The target was an AsnC family protein from Saccharopolyspora.

Target sequence: MGLQALIGVFAAAGTTREALTALLTEQEEIARAWTTAGSADALALIHARDSDHLEQIILRLQRTKAVVHTRTQILLTELVSRG

Starting antibody Fv, with VH and VL each numbered sequentially: VH: EVQLVQSGAEVKKPGASVKVSCKASGYIFTVFSMYWVRQAPGQGLEWIGEIYPQDSDTNFNEKFKSRATLTVDTSTSTAYLELSSLRSEDTAVYYCARFMTKSYWGQGTLVTVSS VL: DIQMTQSPSSLSASVGDRVTITCKASQNIGLSLAWFQQKPGKAPKGLIYSASSLESGVPSRFSGSGSGTDFTLTISSLQPEDFATYYCQQESKTTVTFGQGTKVEIK

In silico complex, binder last:
Amino acid sequence: MGLQALIGVFAAAGTTREALTALLTEQEEIARAWTTAGSADALALIHARDSDHLEQIILRLQRTKAVVHTRTQILLTELVSRG
Amino acid sequence: EVQLVQSGAEVKKPGASVKVSCKASGYIFTVFSMYWVRQAPGQGLEWIGEIYPQDSDTNFNEKFKSRATLTVDTSTSTAYLELSSLRSEDTAVYYCARFMTKSYWGQGTLVTVSS
Amino acid sequence: DIQMTQSPSSLSASVGDRVTITCKASQNIGLSLAWFQQKPGKAPKGLIYSASSLESGVPSRFSGSGSGTDFTLTISSLQPEDFATYYCQQESKTTVTFGQGTKVEIK
């Protein structure tokens, strides 16, 4: 059984939306991602096998210089689901 | 589709330099590091270094740091490896590669160093 | 400096056999390990990333396991096209290191 997380992505100055999209697209664990109005430059919905895998995904993102910081929230119980 | 196309084979004398090119297509060149790896005949894979094209920041295998130069031309999406002071043991196939959750490799460039 | 040691150096097996290759890191590298396949005269091809995640397009008979210092690549049922040399690779820090390779020969 895997886990789901939202990763807030904070891009380095000068990183274009196109470049950020390209980076996120290359991460197979990302199911969906959005730009946001607010603190993070993007939010990514991640499917990981376990917490060790989630950590590895975060390290991979941070290895790129386009990402300077991440903020992770592990998703627990789904309270509402509508189509 | 992602492609990495390298320059052709080179024959060099000891003491010379060689510059191998790697032209990338099918992805945003600037935000993914380019890796350089070589393989001497009958031997395993040996990492030379990597370059982040957006700012040209590099990391090197210490073995090569004094002789290897990595550069990029972002206008042509091309990476370059220059290796100086060549010796016979530098005879190898030189690869460029890009790694993420999917990896891509150039076709390799044979560099032969002989007198 | 992180050293990667593969074993065995070479092996022979029959089509249909289960093949296991190990890779040991000199330091804890978490899940930062990849596996590559290389056929003679060809560039390497990626198989596994993050220790156990299969790259897209790679046959499901390939699997990876392990974390920390001890890792395993398994081919569940060896096929004729699996004749190749296999390399593990780490990049848990700013450097990249390959294992010395394991040559798999089909009987």

All structures here were modelled, so every effect on binding is a prediction rather than a measurement.

## Variant 1: VH M100

The starting design served as the first template, the best design so far. VH M100→G removed a CDR-H3 side chain that lay against target E26 and R60. The predicted effect was strongly negative. Glycine made no lasting contact, while VH I28 lost target A19 and VL Y49 lost target R60. Methionine probably filled space that supported the surrounding interface, and glycine may also have loosened the loop.

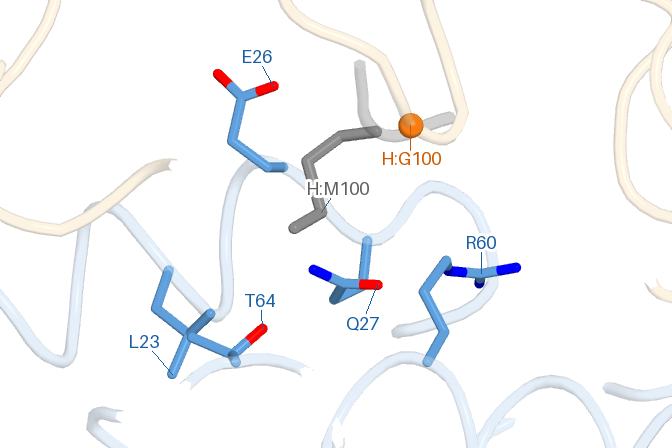
VH M100→G beside target L23, E26, Q27, R60 and T64, with the old side chain gray, the new residue orange and target residues blue. Each close-up shows one of several predicted models, with close polar atoms joined by dashes; the text counts only contacts that most of the models share.

## Variant 2: VH M100 and VL S92

VH M100→L + VL S92→T replaced the same methionine along with a CDR-L3 serine that grazed target R63. Together they had a negative predicted effect. Leucine still reached target E26 and R60, but threonine had no stable partner, and VH I28 lost target A19. This pair alone could not show which substitution was responsible.

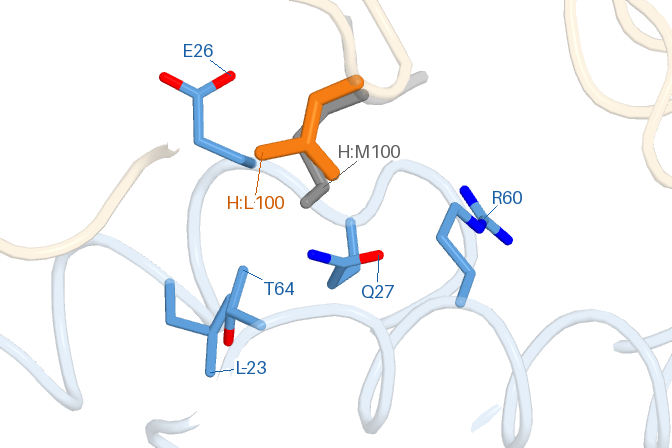
VH M100→L with target L23, E26, Q27, R60 and T64.

## Variant 3: VH M100

VH M100→L was next made alone, changing only the residue against target E26 and R60. The predicted effect was again negative, so leucine was enough to cause a loss. It kept both partners, although VH I28 once more lost target A19. Branched leucine probably fitted this space less well than the flexible, unbranched methionine, despite their similar hydrophobicity.

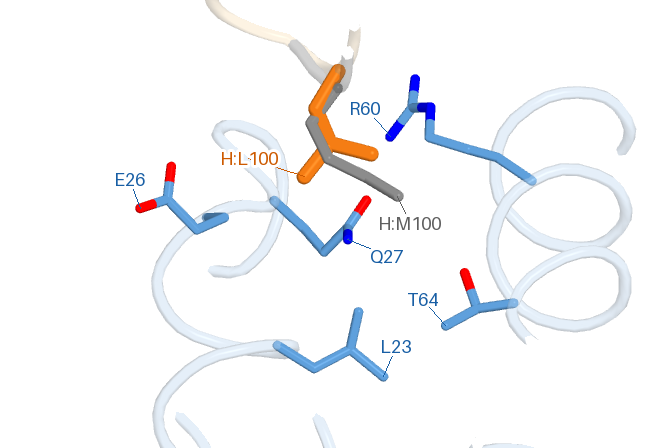
The single substitution VH M100→L among target L23, E26, Q27, R60 and T64.

## Variant 4: VL S56

VL S56→H altered a CDR-L2 serine that only brushed target E28. The predicted effect was neutral, and the template was kept. Histidine formed no persistent contact, suggesting that this position lay too far toward the rim for a larger side chain to add anything.

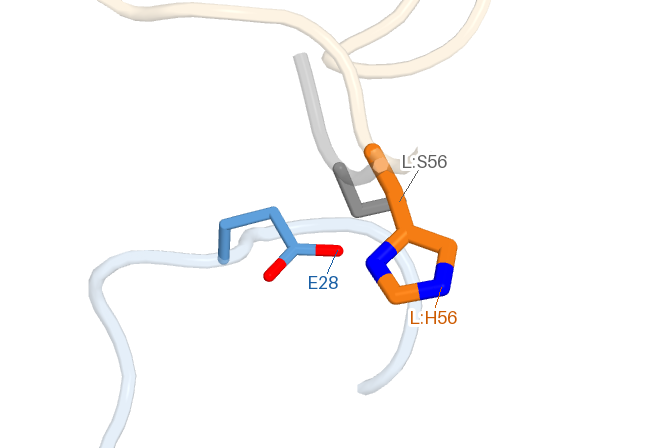
VL S56→H and target E28.

## Variant 5: VH I28 and T101

VH I28→G + VH T101→H changed two loops. In CDR-H1, the isoleucine had rested on the target helix at E18, A19 and A22. In CDR-H3, the threonine had hydrogen-bonded to the backbone of target E26 and touched E28 and R60. A large negative effect was predicted. The antibody could no longer be placed reliably on the target. Lost helix packing or crowding by the histidine ring might have been responsible, but the two were not separated.

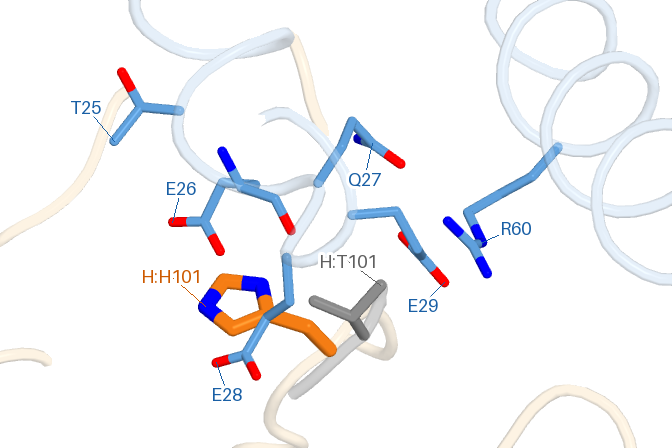
VH T101→H, with the variant overlaid on the template's pose, near target T25, E26, Q27, E28, E29 and R60.

## Variant 6: VH R98

VH R98→N replaced the CDR-H3 arginine that formed a salt bridge with target E26. Its predicted effect was strongly negative, and no dependable binding pose emerged. Asparagine has neither the charge nor the reach of arginine, so the salt bridge was probably an anchor, although the arginine may also have shaped the loop.

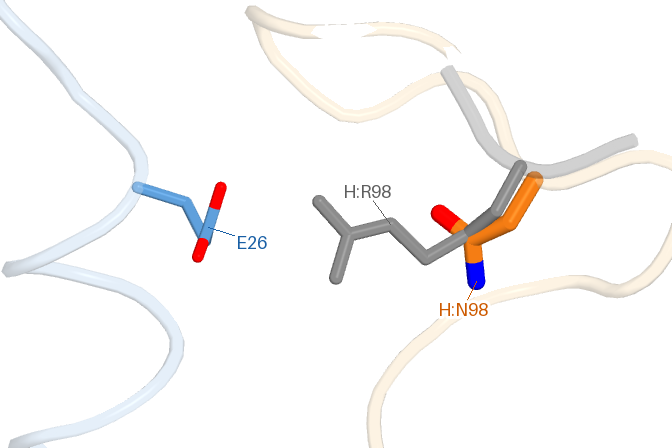
VH R98→N and target E26.

## Variant 7: VH M100

VH M100→R put a positive charge where methionine had contacted target E26 and R60. The predicted effect was negative by a wide margin. The arginine ended up near the like charge of target R63. VL S32 and S92 gained hydrogen bonds, but VL Y49 lost target R60 and VL S50 lost its bonds to target R49 and Q56. Repulsion probably compounded the loss of methionine's fit, which neither glycine nor leucine had reproduced.

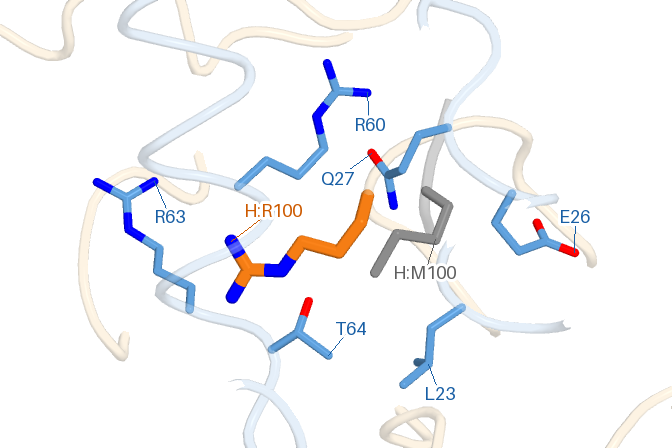
VH M100→R with target L23, E26, Q27, R60, R63 and T64.

## Variant 8: VL K93

VL K93→R exchanged basic residues in CDR-L3, where lysine had used its backbone to hydrogen-bond to target R63. Predicted binding was essentially unchanged, and lysine stayed in the template. Arginine made the same bond, presumably because a main-chain contact depends little on the side chain.

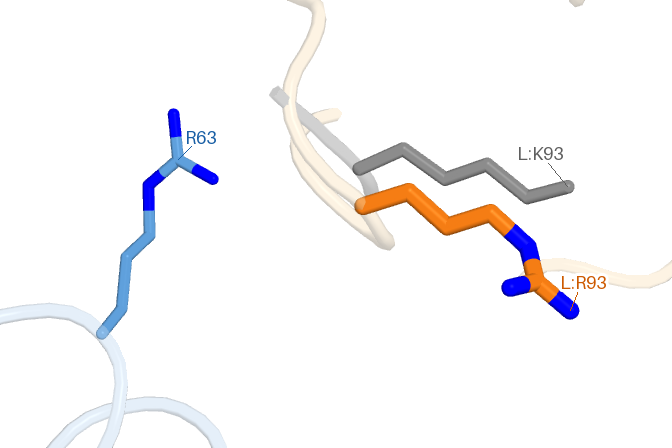
VL K93→R beside target R63.

## Variant 9: VH T101 and VL S56

VH T101→I + VL S56→G replaced the threonine that bonded to the target E26 backbone and touched E28 and R60, plus the serine at the edge of target E28. The pair's predicted effect was negative. Isoleucine lay against target Q27, E28 and R60 without the hydrogen bond, and glycine had no regular partner. VL Y49 traded target R60 for a hydrogen bond to E28, VH F32 lost target A22, and VL S50 lost target R49. Isoleucine's bulk may have shifted the interface, though a more flexible CDR-L2 could also have contributed.

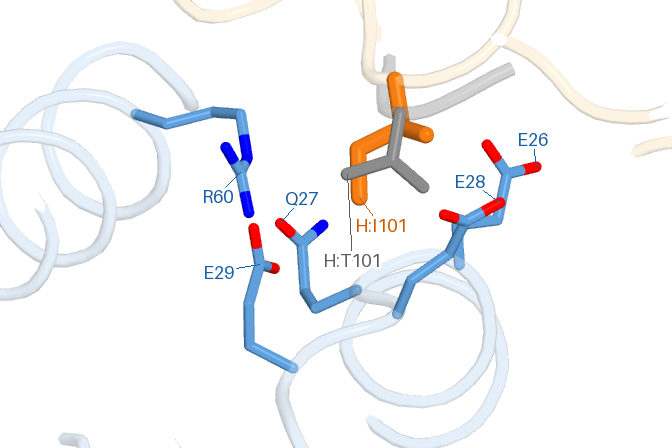
VH T101→I with target E26, Q27, E28, E29 and R60.

## Variant 10: VL S52

VL S52→A removed a CDR-L2 hydroxyl that hydrogen-bonded to target R49. The predicted effect was positive, and this variant became the template. Alanine only skimmed target R49, and VH I28 lost target A19, but VH T101 gained target Q27 and VL S32 bonded to target Q56. An exposed hydrogen bond is often worth little because water competes for it, and releasing this one may have let the antibody settle better elsewhere.

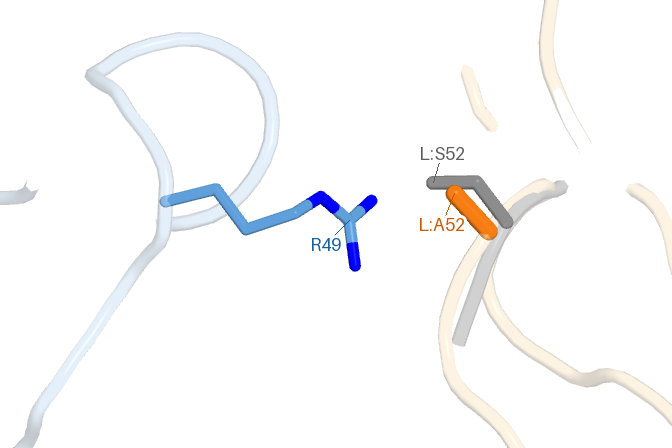
VL S52→A beside target R49.

## Variant 11: VH I28 and V31

VH I28→M + VH V31→I changed two CDR-H1 residues facing one target helix. In the new template, the isoleucine touched target E18 and A22, and the valine touched A19. A positive effect was predicted, and both substitutions were carried forward. VH M28 spanned target E18, A19 and A22, while VH I31 reached A19 and L23. VL Y49 also gained target E29, and VL E91 stopped packing against target R63. Longer nonpolar side chains probably covered the helix more fully, though neither could be credited alone.

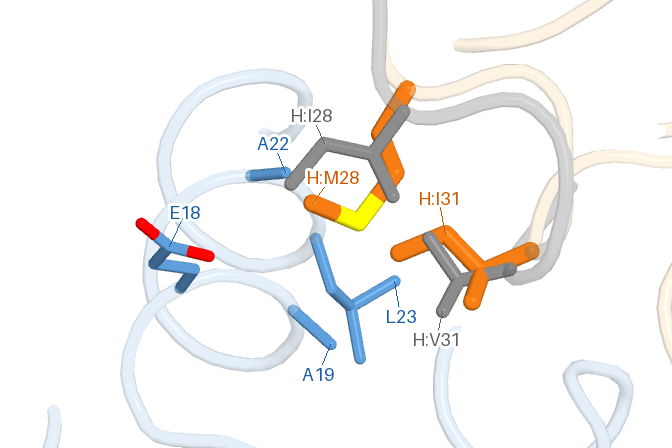
VH I28→M + VH V31→I with target E18, A19, A22 and L23.

## Variant 12: VL L31

VL L31→Y placed an aromatic ring in CDR-L1, where leucine had nestled against target D52, H53 and Q56. Here the predicted effect was negative. Tyrosine kept target D52 and Q56 but lost H53, and a salt bridge gained between VL E91 and target R63 did not compensate. The long, flat ring probably matched this helical surface less well than compact leucine.

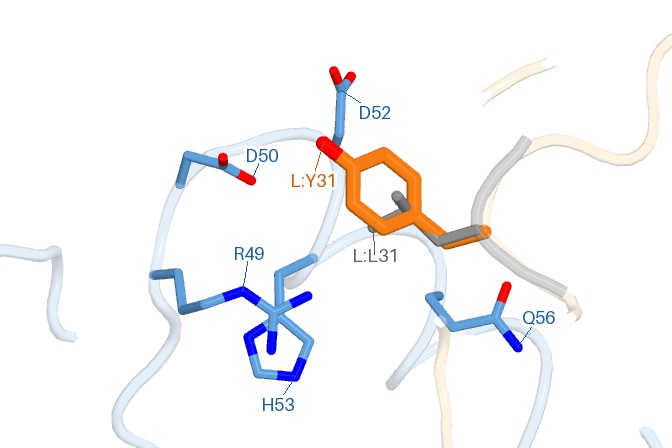
VL L31→Y with target R49, D50, D52, H53 and Q56.

## Variant 13: VH Y27 and F32

VH Y27→R + VH F32→N removed two CDR-H1 rings. The tyrosine had scarcely reached target E26, whereas the phenylalanine had pressed against L23 and E26. The predicted effect was sharply negative. Arginine found no consistent partner, and asparagine merely grazed target T64. VH M28 lost target E18, while VH Q54 gained target K65. Losing phenylalanine's nonpolar packing seemed the likelier cause, but the tyrosine may have supported the loop.

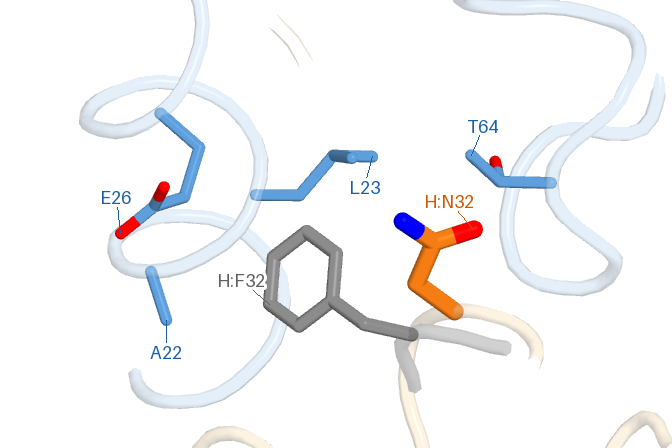
VH F32→N with target A22, L23, E26 and T64.

## Variant 14: VH S33

VH S33→W enlarged a CDR-H1 residue that had no sustained contact with the target. The predicted effect was positive, and tryptophan joined the template. It lay against target R63 and hydrogen-bonded to its backbone. That arginine also gained a hydrogen bond from VH Y35 and salt bridges with VH E50 and VL E91. The indole probably filled a gap and held the arginine where both chains could engage it.

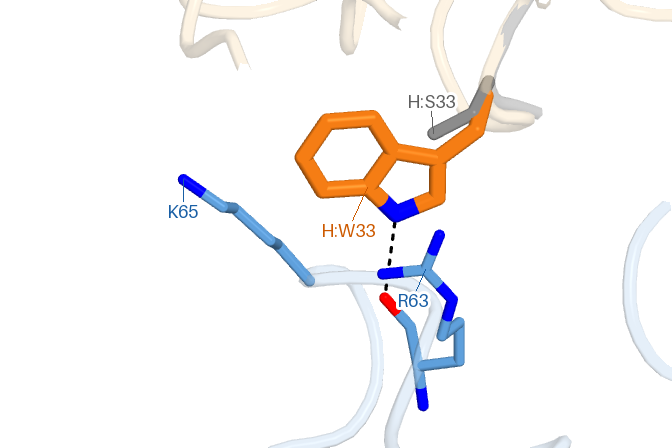
VH S33→W with target R63 and K65.

## Variant 15: VH Y35

VH Y35→E put an acid in place of the CDR-H1 tyrosine that hydrogen-bonded to target R63. The prediction showed no appreciable effect, so tyrosine was retained. Glutamate formed a salt bridge with that arginine, but VL E91 lost its own, and VH T101 lost target Q27. One ion pair appeared simply to have replaced another.

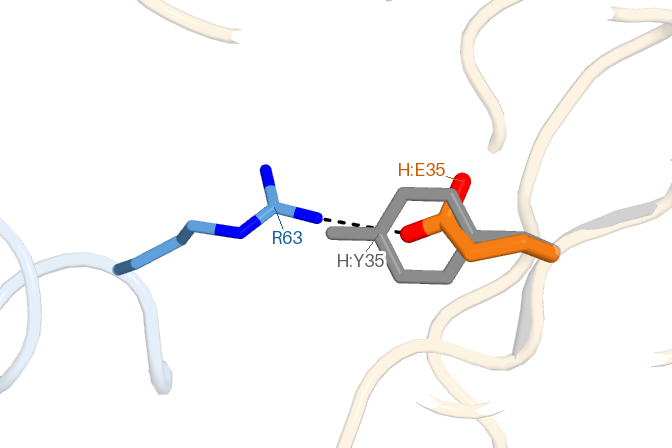
VH Y35→E beside target R63.

## Variant 16: VL S50

VL S50→D changed a CDR-L2 serine that hydrogen-bonded to target R60 and, through its backbone, to R49. With a neutral predicted effect, it was not adopted. Aspartate kept the backbone bond, formed a salt bridge with target R60 and engaged Q56, but sat near acidic E29. Elsewhere, VH Y52 and VL Y49 gained hydrogen bonds, while VH T101 lost one and VL Y49 left target R60. Repulsion and these rearrangements probably offset the new attraction.

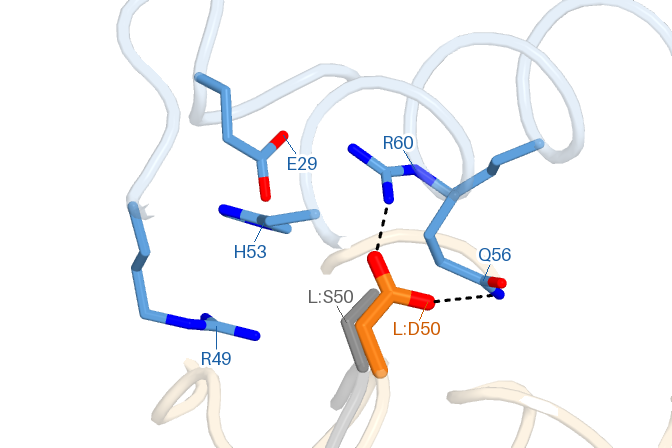
VL S50→D with target E29, R49, H53, Q56 and R60.

## Variant 17: VH Y52

VH Y52→E replaced a CDR-H2 tyrosine that covered target T64 and K65 and hydrogen-bonded to the K65 backbone. A negative effect was predicted. Glutamate still touched target K65, but formed no salt bridge and lost both T64 and the hydrogen bond, although VH I31 gained target A22. With VH D55 and D57 already pairing with the lysine, a ring was probably more useful than a third acid.

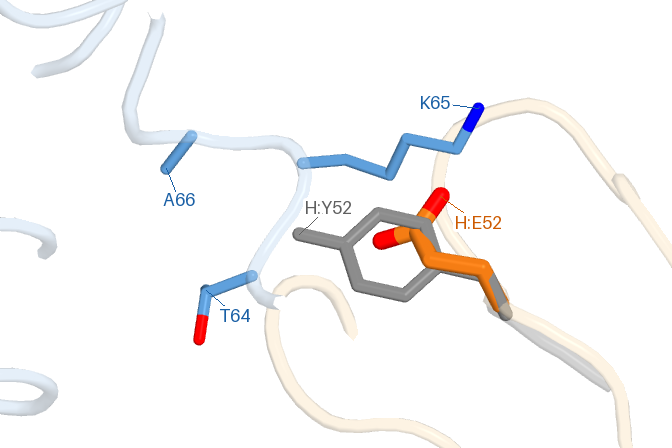
VH Y52→E with target T64, K65 and A66.

## Variant 18: VH T101

VH T101→V swapped a hydroxyl for a methyl group. In this template, threonine bonded to the backbones of target E26 and E28 and lay against Q27, E28 and R60. The predicted effect was neutral, and threonine remained. Valine lost both hydrogen bonds but packed against all four residues. Size therefore seemed to matter more than polarity, consistent with the poorer results of the paired variants carrying isoleucine or histidine.

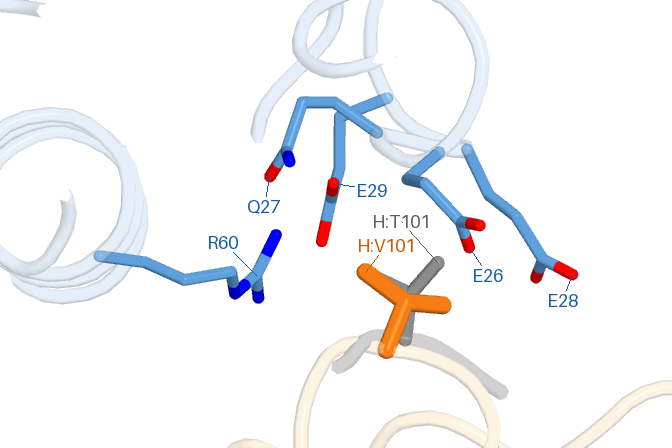
VH T101→V with target E26, Q27, E28, E29 and R60.

## The final design and the target's preferences

The best design was variant 14, carrying VH I28→M + VH V31→I + VH S33→W + VL S52→A. Relative to the start, the combined predicted effect was strongly positive.

Final sequence: VH: EVQLVQSGAEVKKPGASVKVSCKASGYMFTIFWMYWVRQAPGQGLEWIGEIYPQDSDTNFNEKFKSRATLTVDTSTSTAYLELSSLRSEDTAVYYCARFMTKSYWGQGTLVTVSS VL: DIQMTQSPSSLSASVGDRVTITCKASQNIGLSLAWFQQKPGKAPKGLIYSAASLESGVPSRFSGSGSGTDFTLTISSLQPEDFATYYCQQESKTTVTFGQGTKVEIK

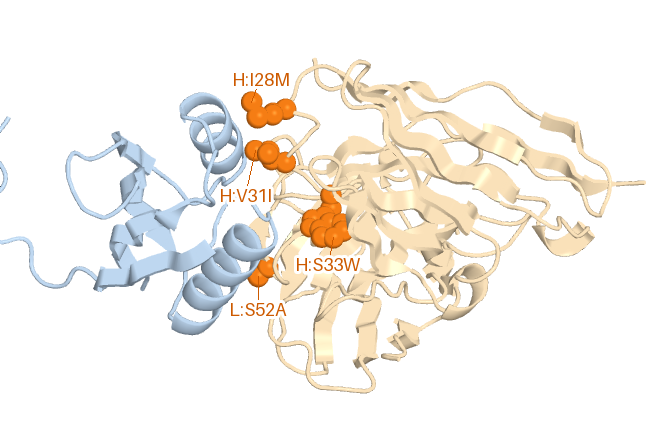
The final complex, with the target pale blue, the binder pale orange and side chains that differ from the start shown as orange spheres.

The predictions favored nonpolar coverage of the target helix from E18 to E26, supplied by VH M28, I31 and F32. At the centre, they favored arginine at VH 98 to pair with target E26, flexible methionine at VH 100, and a compact threonine or valine at VH 101. Target R63 was best served by tryptophan at VH 33 with acidic partners nearby, and target K65 by the ring of VH Y52 alongside VH D55 and D57. In VL, leucine was preferred to tyrosine at 31 and alanine to serine at 52, while VL S32, S50 and S53 supplied hydrogen bonds to target Q56, R60 and R49.

The predictions argued against shrinking, branching or positively charging VH M100, and against a short neutral residue at VH 98 or an acid at VH 52. Paired substitutions also cautioned, less directly, against stripping the side chains at VH 28 and 32 or enlarging VH 101. Extra acids near the target's arginines brought no net predicted gain, whereas filling unused space while preserving the existing salt bridges was favored.